# Reshaping a minibinder for a Sphingomonadaceae signal peptide protein

The target is a signal peptide protein from Sphingomonadaceae: MTTEVWDCVTKAPFGEQKSVFTIVRDGDSFTGSNVADIGVLPVIDGRIEGDRLVWKMPTTKPMPMTLIGKAVIDGDRLEGTVTIGPMGKAAMTGVRRS

The starting minibinder is: SFAAQMQELGQLRALTNLLVRAFEPYAREAAAAGDEDAGALEAKRQFLIPMIRGTMEMIRELQAVVQDGDAERELRELHAQLSEADRRLQ

Backbone model:
Amino acid sequence: MTTEVWDCVTKAPFGEQKSVFTIVRDGDSFTGSNVADIGVLPVIDGRIEGDRLVWKMPTTKPMPMTLIGKAVIDGDRLEGTVTIGPMGKAAMTGVRRS
Amino acid sequence: SFAAQMQELGQLRALTNLLVRAFEPYAREAAAAGDEDAGALEAKRQFLIPMIRGTMEMIRELQAVVQDGDAERELRELHAQLSEADRRLQ
């Protein structure tokens, strides 16, 4: 198992959201979390295919919903999207902290 | 605890700002939309309503226990912003 910490920004039409994305790799899967000023979003169903990551972030408040993340890691850079239901996809970028 | 209450206030402030900023583009789209866009706009509306109302509920719950005057005043202001957005979504 390896742990990575990424400083991320998600850019949506309604503004930028900073988060700290923690990735704990275990084979072709991962766990972790995204911590932002709106709260902590745990990672479930994290999958790894080469440099590609796909995951889900469930929440119960303010209402039950699940955000969907997809990203590609290239060295110390991470680029991807977060899907926010019918509000669409927001671009996500990250820089490796460790 | 007071520290936990202030952390929750910060999260509610962030959620309120995000939802109000998300609501404004929706409102412009809805005012300008033709019949062809009705399905996509309805999906956004059905997403925003429970997000806004859920946040208002969280605000009311914190209001019920907070004793700090400035925090209570800010919670009222956040609730008012969300209440206005909720009204316009109806």

All structures and binding changes here come from a computer model's assessment of each variant, not from measurement.

## Two helices at the interface

Do R21M, A43W, K44M and M51F together damage the interface? Yes, predicted binding suffers badly. In the starting design, our first baseline, binder Arg21 hydrogen-bonds to the backbone of target Phe14, Lys44 lies against target Met87, and Met51 meets target Pro62 and Met63. The variant cannot be placed reliably, so no single substitution can be blamed.

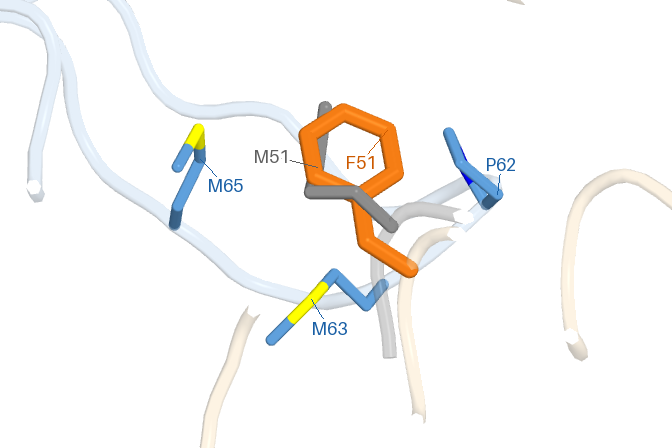
M51F is shown with the old side chain gray, the new one orange, and target Pro62, Met63 and Met65 blue. Each close-up shows one of several predicted models, with close polar atoms joined by dashes; only those that persist from model to model count as bonds in the text.

Does the binder bind better with Q11R? No, the prediction is about the same. Arginine rests on target Ile38 as glutamine does, perhaps because both offer a short hydrocarbon stretch below a polar tip.

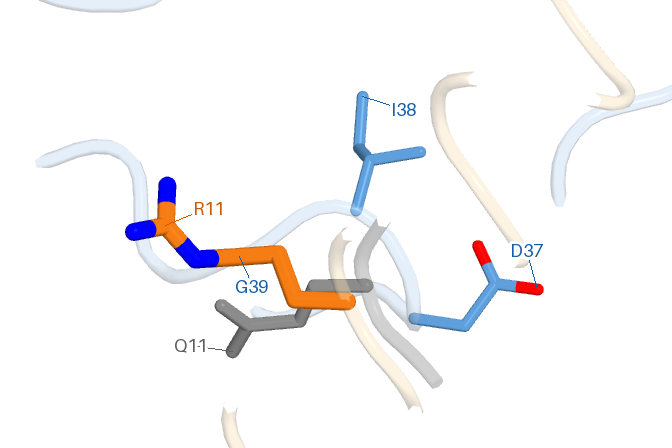
Q11R appears beside target Asp37, Ile38 and Gly39.

Does A14S make the binder stickier? No, it is modelled as about equally sticky. Alanine on helix 1 touches target Asp37 and Ile38, while the more polar serine keeps only Asp37, at no apparent cost.

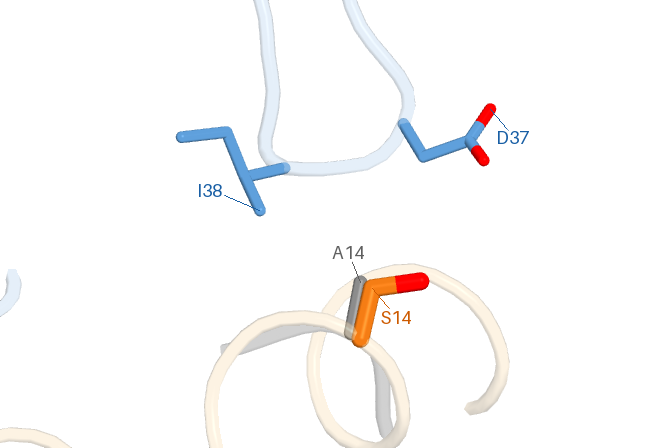
A14S is drawn with target Asp37 and Ile38.

Is the variant with R21E, K44T, F47L and L48A worse than the baseline? Yes, it is predicted to be far worse. It reverses the binder's charge beside target Phe14 and shrinks two side chains that meet target Met87. Either could hurt, but there is no dependable bound structure to tell us.

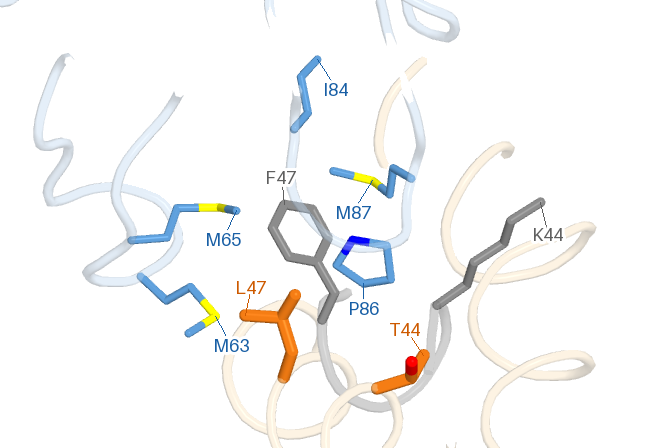
F47L and K44T appear with target Met63, Met65, Ile84, Pro86 and Met87.

Which way does F47A shift affinity? Sharply downward, the model predicts. Phe47 on binder helix 2 nestles among target Met63, Met65, Ile84, Pro86 and Met87. With alanine, no convincing complex forms, suggesting that the ring anchors the binder in this hydrophobic patch.

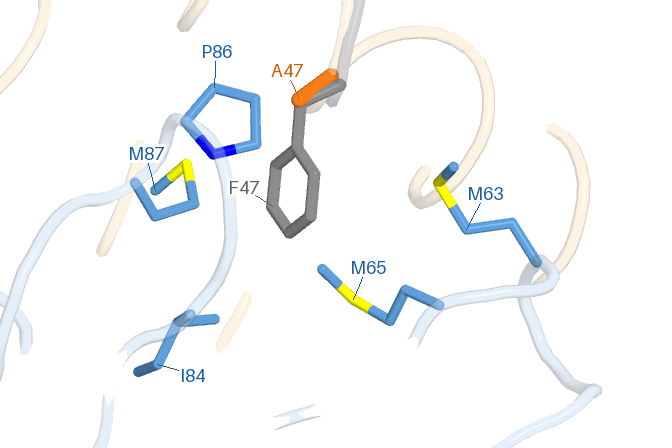
F47A is shown among target Met63, Met65, Ile84, Pro86 and Met87.

Does Q11Y harm the interface? No, binding is expected to hold. Tyrosine stays on target Ile38 and adds a hydrogen bond to the backbone of target Lys61. Elsewhere, binder Leu18 and Ala22 leave target Phe14 as binder Phe23 reaches it, so gains and losses may cancel.

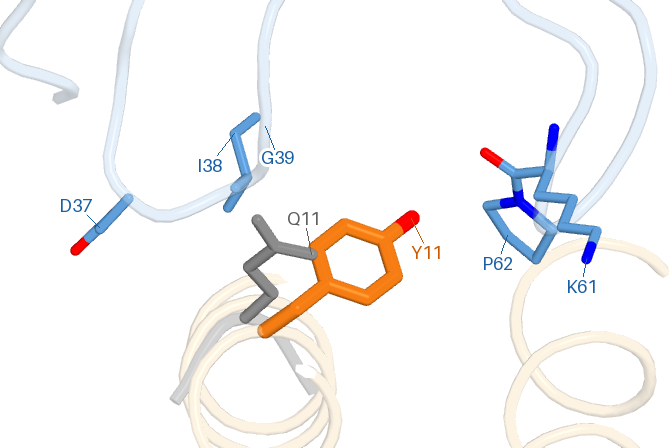
Q11Y is drawn with target Ile38, Lys61 and their neighbors.

Does binding improve with Q11W, A43M, K44I and T55P? No, it is predicted to be much worse, with no reliable docking. The binder's contacts with target Ile38 and Met87 are both altered, and Thr55, which grazes target Pro62, becomes proline. Lacking a backbone NH, proline may disrupt helix 2, though its effect is not isolated.

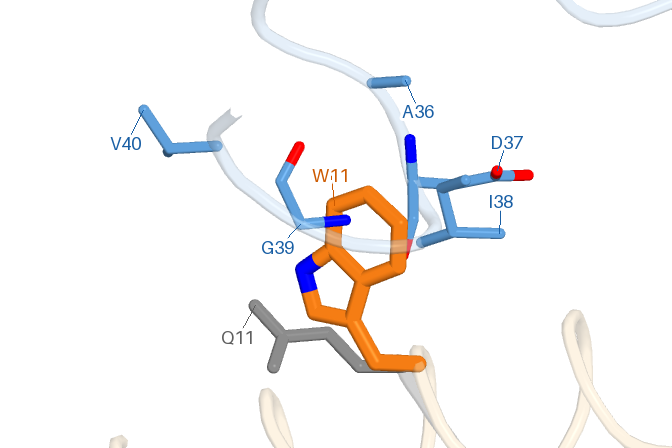
Q11W is overlaid on the baseline pose, near target Asp37, Ile38 and Gly39.

Does F47L alone make the binder stickier? No, it is modelled as less sticky. Leucine keeps the target methionines and picks up target Phe14, but loses Ile84 and Pro86. The penalty is milder than alanine's, which fits a patch that rewards hydrophobic bulk.

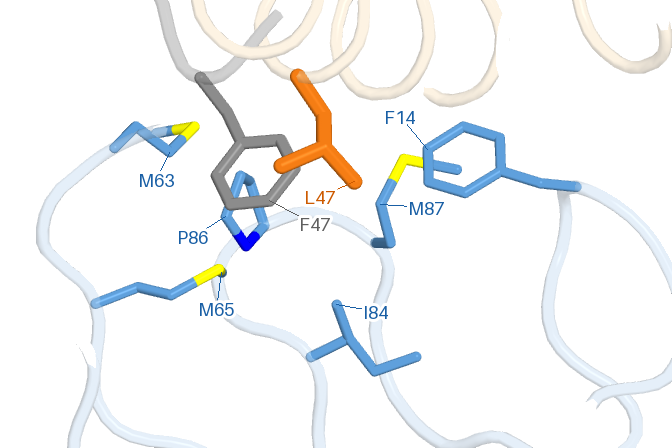
F47L appears among target Phe14, Met63, Met65, Ile84, Pro86 and Met87.

## Around the target's Phe14 and Met63 loops

Does combining L15F, L18D, A22G and P50G leave the binder worse than the baseline? Yes, computed binding is far worse, and the binder's position becomes uncertain. Aspartate puts a charge where binder Leu18 meets target Phe14 and Gln17, and the glycines may loosen their helices. Both are plausible causes.

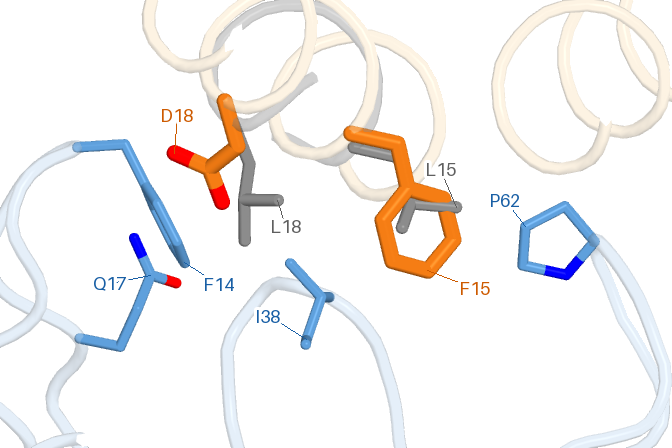
L18D and L15F are overlaid on the baseline pose, with target Phe14, Gln17, Ile38 and Pro62.

In which direction does P50A move affinity? Upward, by a large predicted margin, and this variant becomes the baseline. Alanine touches target Met63 just as proline does, while binder Leu18 gains target Ile38 and binder Pro25 gains target Pro13. Removing a proline from helix 2 probably steadies it and helps the whole binder settle.

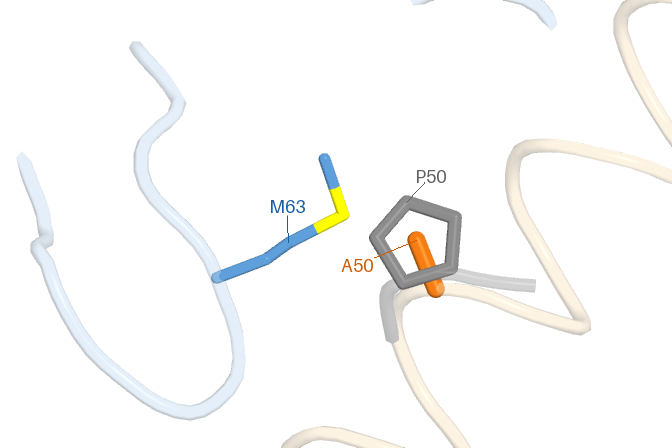
P50A is shown beside target Met63.

Do Q11F, A14Y, L18G and M51Y damage this interface? Yes, predicted binding suffers. Both tyrosines reach target Phe14, and binder Tyr14 hydrogen-bonds to the backbone of target Gly15. But glycine gives up Leu18's packing against target Phe14 and Ile38, the binder shifts, and its Phe47 loses target Ile84. The new rings apparently cannot compensate.

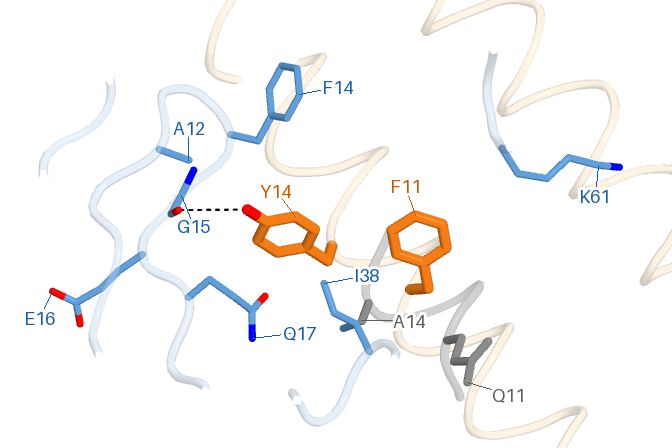
A14Y and Q11F appear with target residues including Phe14, Gly15 and Ile38.

## The rim and the surfaces beyond it

Does the binder do better with E72Q? No, computed binding is about the same. This position lies on binder helix 3, where neither glutamate nor glutamine makes lasting contact with the target.

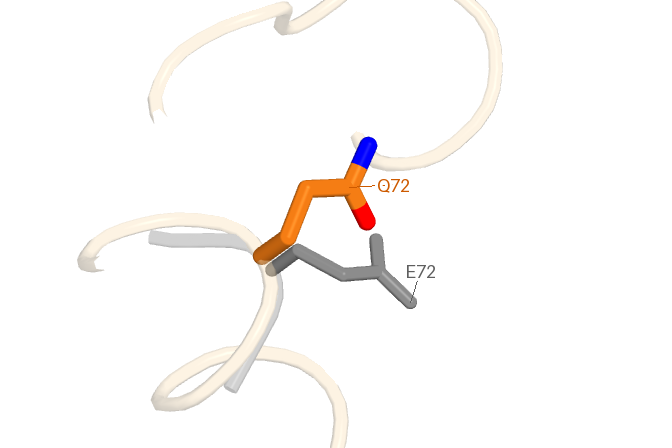
E72Q is shown with no target residue near enough to draw.

Do L15F, A22S, T55R and E61Y make the binder stickier? No, it is predicted to be far less sticky, and no trustworthy complex emerges. Tyrosine cannot keep binder Glu61's salt bridge to target Lys61, and larger side chains may crowd target Ile38 and Pro62. The effects cannot be separated.

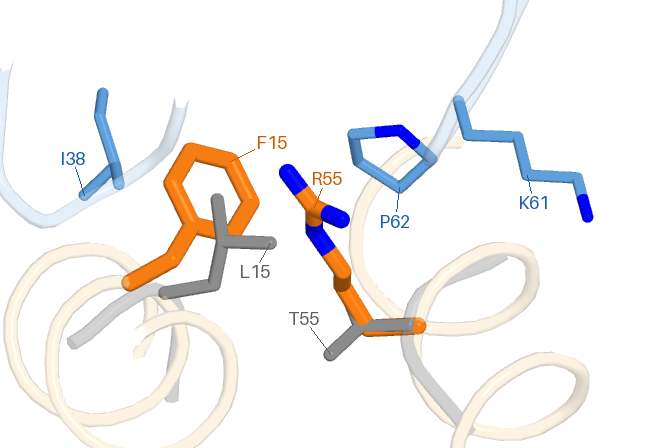
L15F and T55R are overlaid on the baseline pose, with target Ile38, Lys61 and Pro62.

Is the variant with Q11R, P25H, M58E and A85V worse than the baseline? No, it is predicted to bind better, and all four substitutions carry forward. Binder Arg11 lies against target Ile38 and Gly39, hydrogen-bonding to the Ile38 backbone. His25 keeps proline's contact with target Pro13, Glu58 keeps target Lys61 but loses Pro62, and Val85 has no stable partner. The hydrogen bond or the removal of another helical proline may help, but Q11R alone is neutral in the starting design, and no substitution can claim the gain.

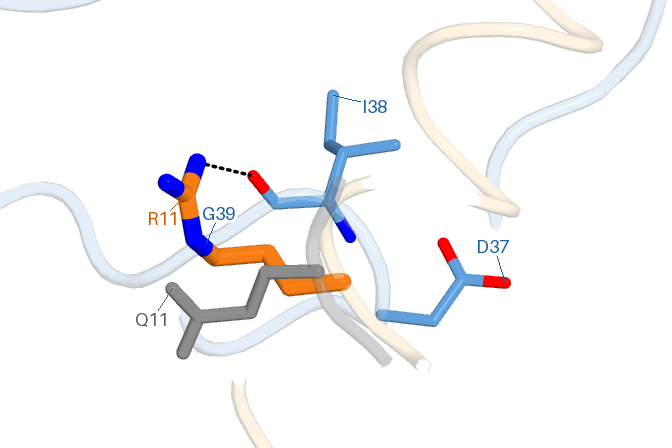
Q11R is drawn against target Asp37, Ile38 and Gly39.

Where do G10R, R21E, K44G and E58N send affinity? Steeply downward, according to the prediction. Glycine removes the binder side chain resting on target Met87, and asparagine removes a negative charge beside target Lys61. Without a credible bound arrangement, the cause stays open.

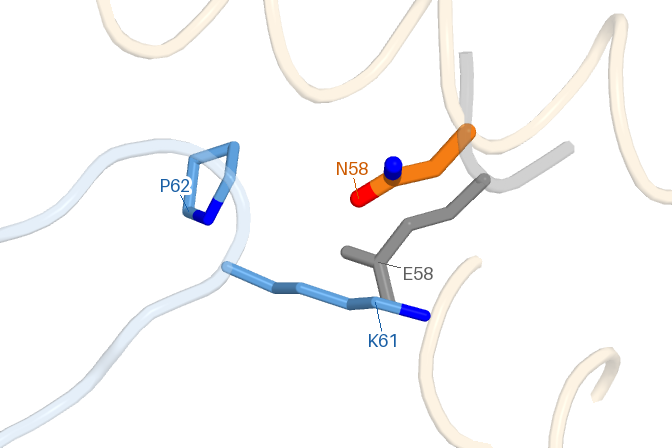
E58N appears next to target Lys61 and Pro62.

Do R11I, L15M, M51Y and T55A hurt the interface? Yes, binding is expected to weaken. Binder Tyr51 adds a hydrogen bond to the backbone of target Met63, but binder Phe47 loses touch with that methionine. Ile11 lacks arginine's hydrogen bond to target Ile38, and the salt bridge to target Lys61 passes from binder Glu61 to Glu58. The losses seem to outweigh the gains.

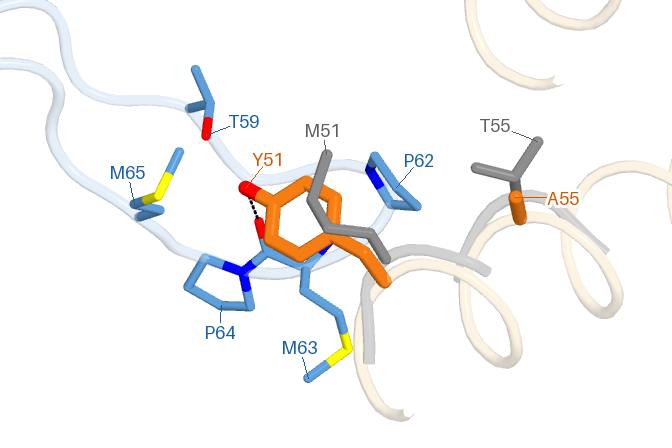
M51Y and T55A are shown with target Pro62, Met63, Met65 and their neighbors.

Does the binder bind better with R13V, A14S, A50R and E72R? No, the prediction is about the same, so the baseline stays. Binder Ser14 gains a hydrogen bond to target Asp37, and positions 13 and 72 still lack regular partners. Arg50 touches target Met63 as alanine does, suggesting that suiting the helix matters more there than size.

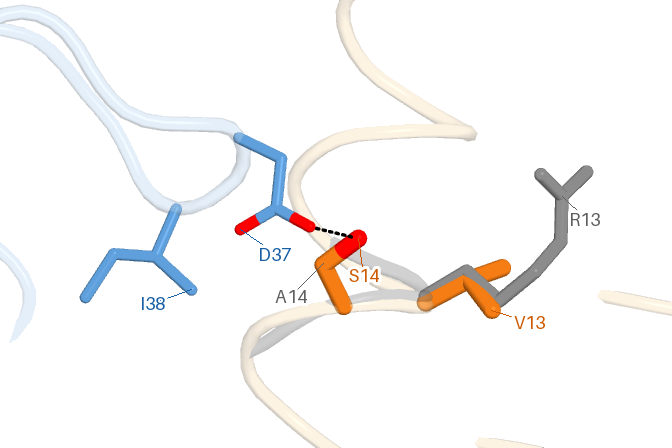
A14S and R13V appear with target Asp37 and Ile38.

## The whole binding face

The best design carries Q11R, P25H, P50A, M58E and A85V. Its interface is modelled with confidence, and it is predicted to bind far better than the start.

Its sequence is: SFAAQMQELGRLRALTNLLVRAFEHYAREAAAAGDEDAGALEAKRQFLIAMIRGTMEEIRELQAVVQDGDAERELRELHAQLSEVDRRLQ

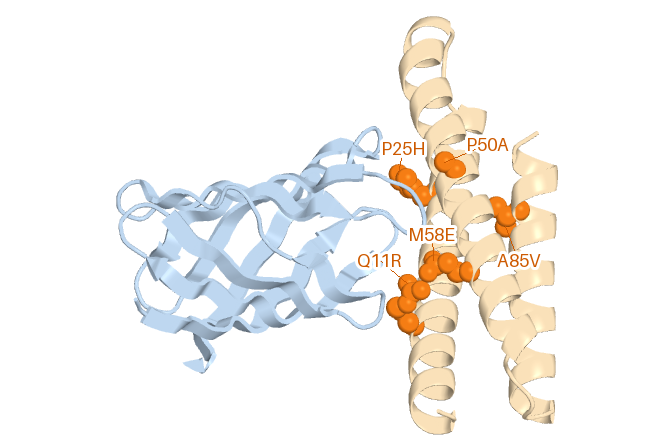
The final complex shows the target in pale blue and the binder in pale orange, with changed side chains as orange spheres.

The predictions favor a hydrophobic face on well-formed helices. The clearest needs are a large nonpolar side chain at binder position 47, where phenylalanine beats leucine and alanine against the target's methionines, and a helix-friendly residue at position 50. Binder Leu18 and Ala22 cover target Phe14, while Leu15 and Met51 meet the target's Pro62 loop. Keeping these nonpolar looks sensible, although they are only tested in combinations.

Around that core, the favored design has polar residues: Arg11 at the backbone of target Ile38, His25 at target Pro13, Lys44 along target Met87, and Glu58 and Glu61 beside target Lys61. Position 11 tolerates several side chains, and position 14 accepts serine.

The predictions argue against shrinking Phe47 and, less directly, against charging position 18 or putting proline or glycine into the contacting helices. They also warn against counting on an extra hydrogen bond, since several variants gain one without any rise in predicted affinity.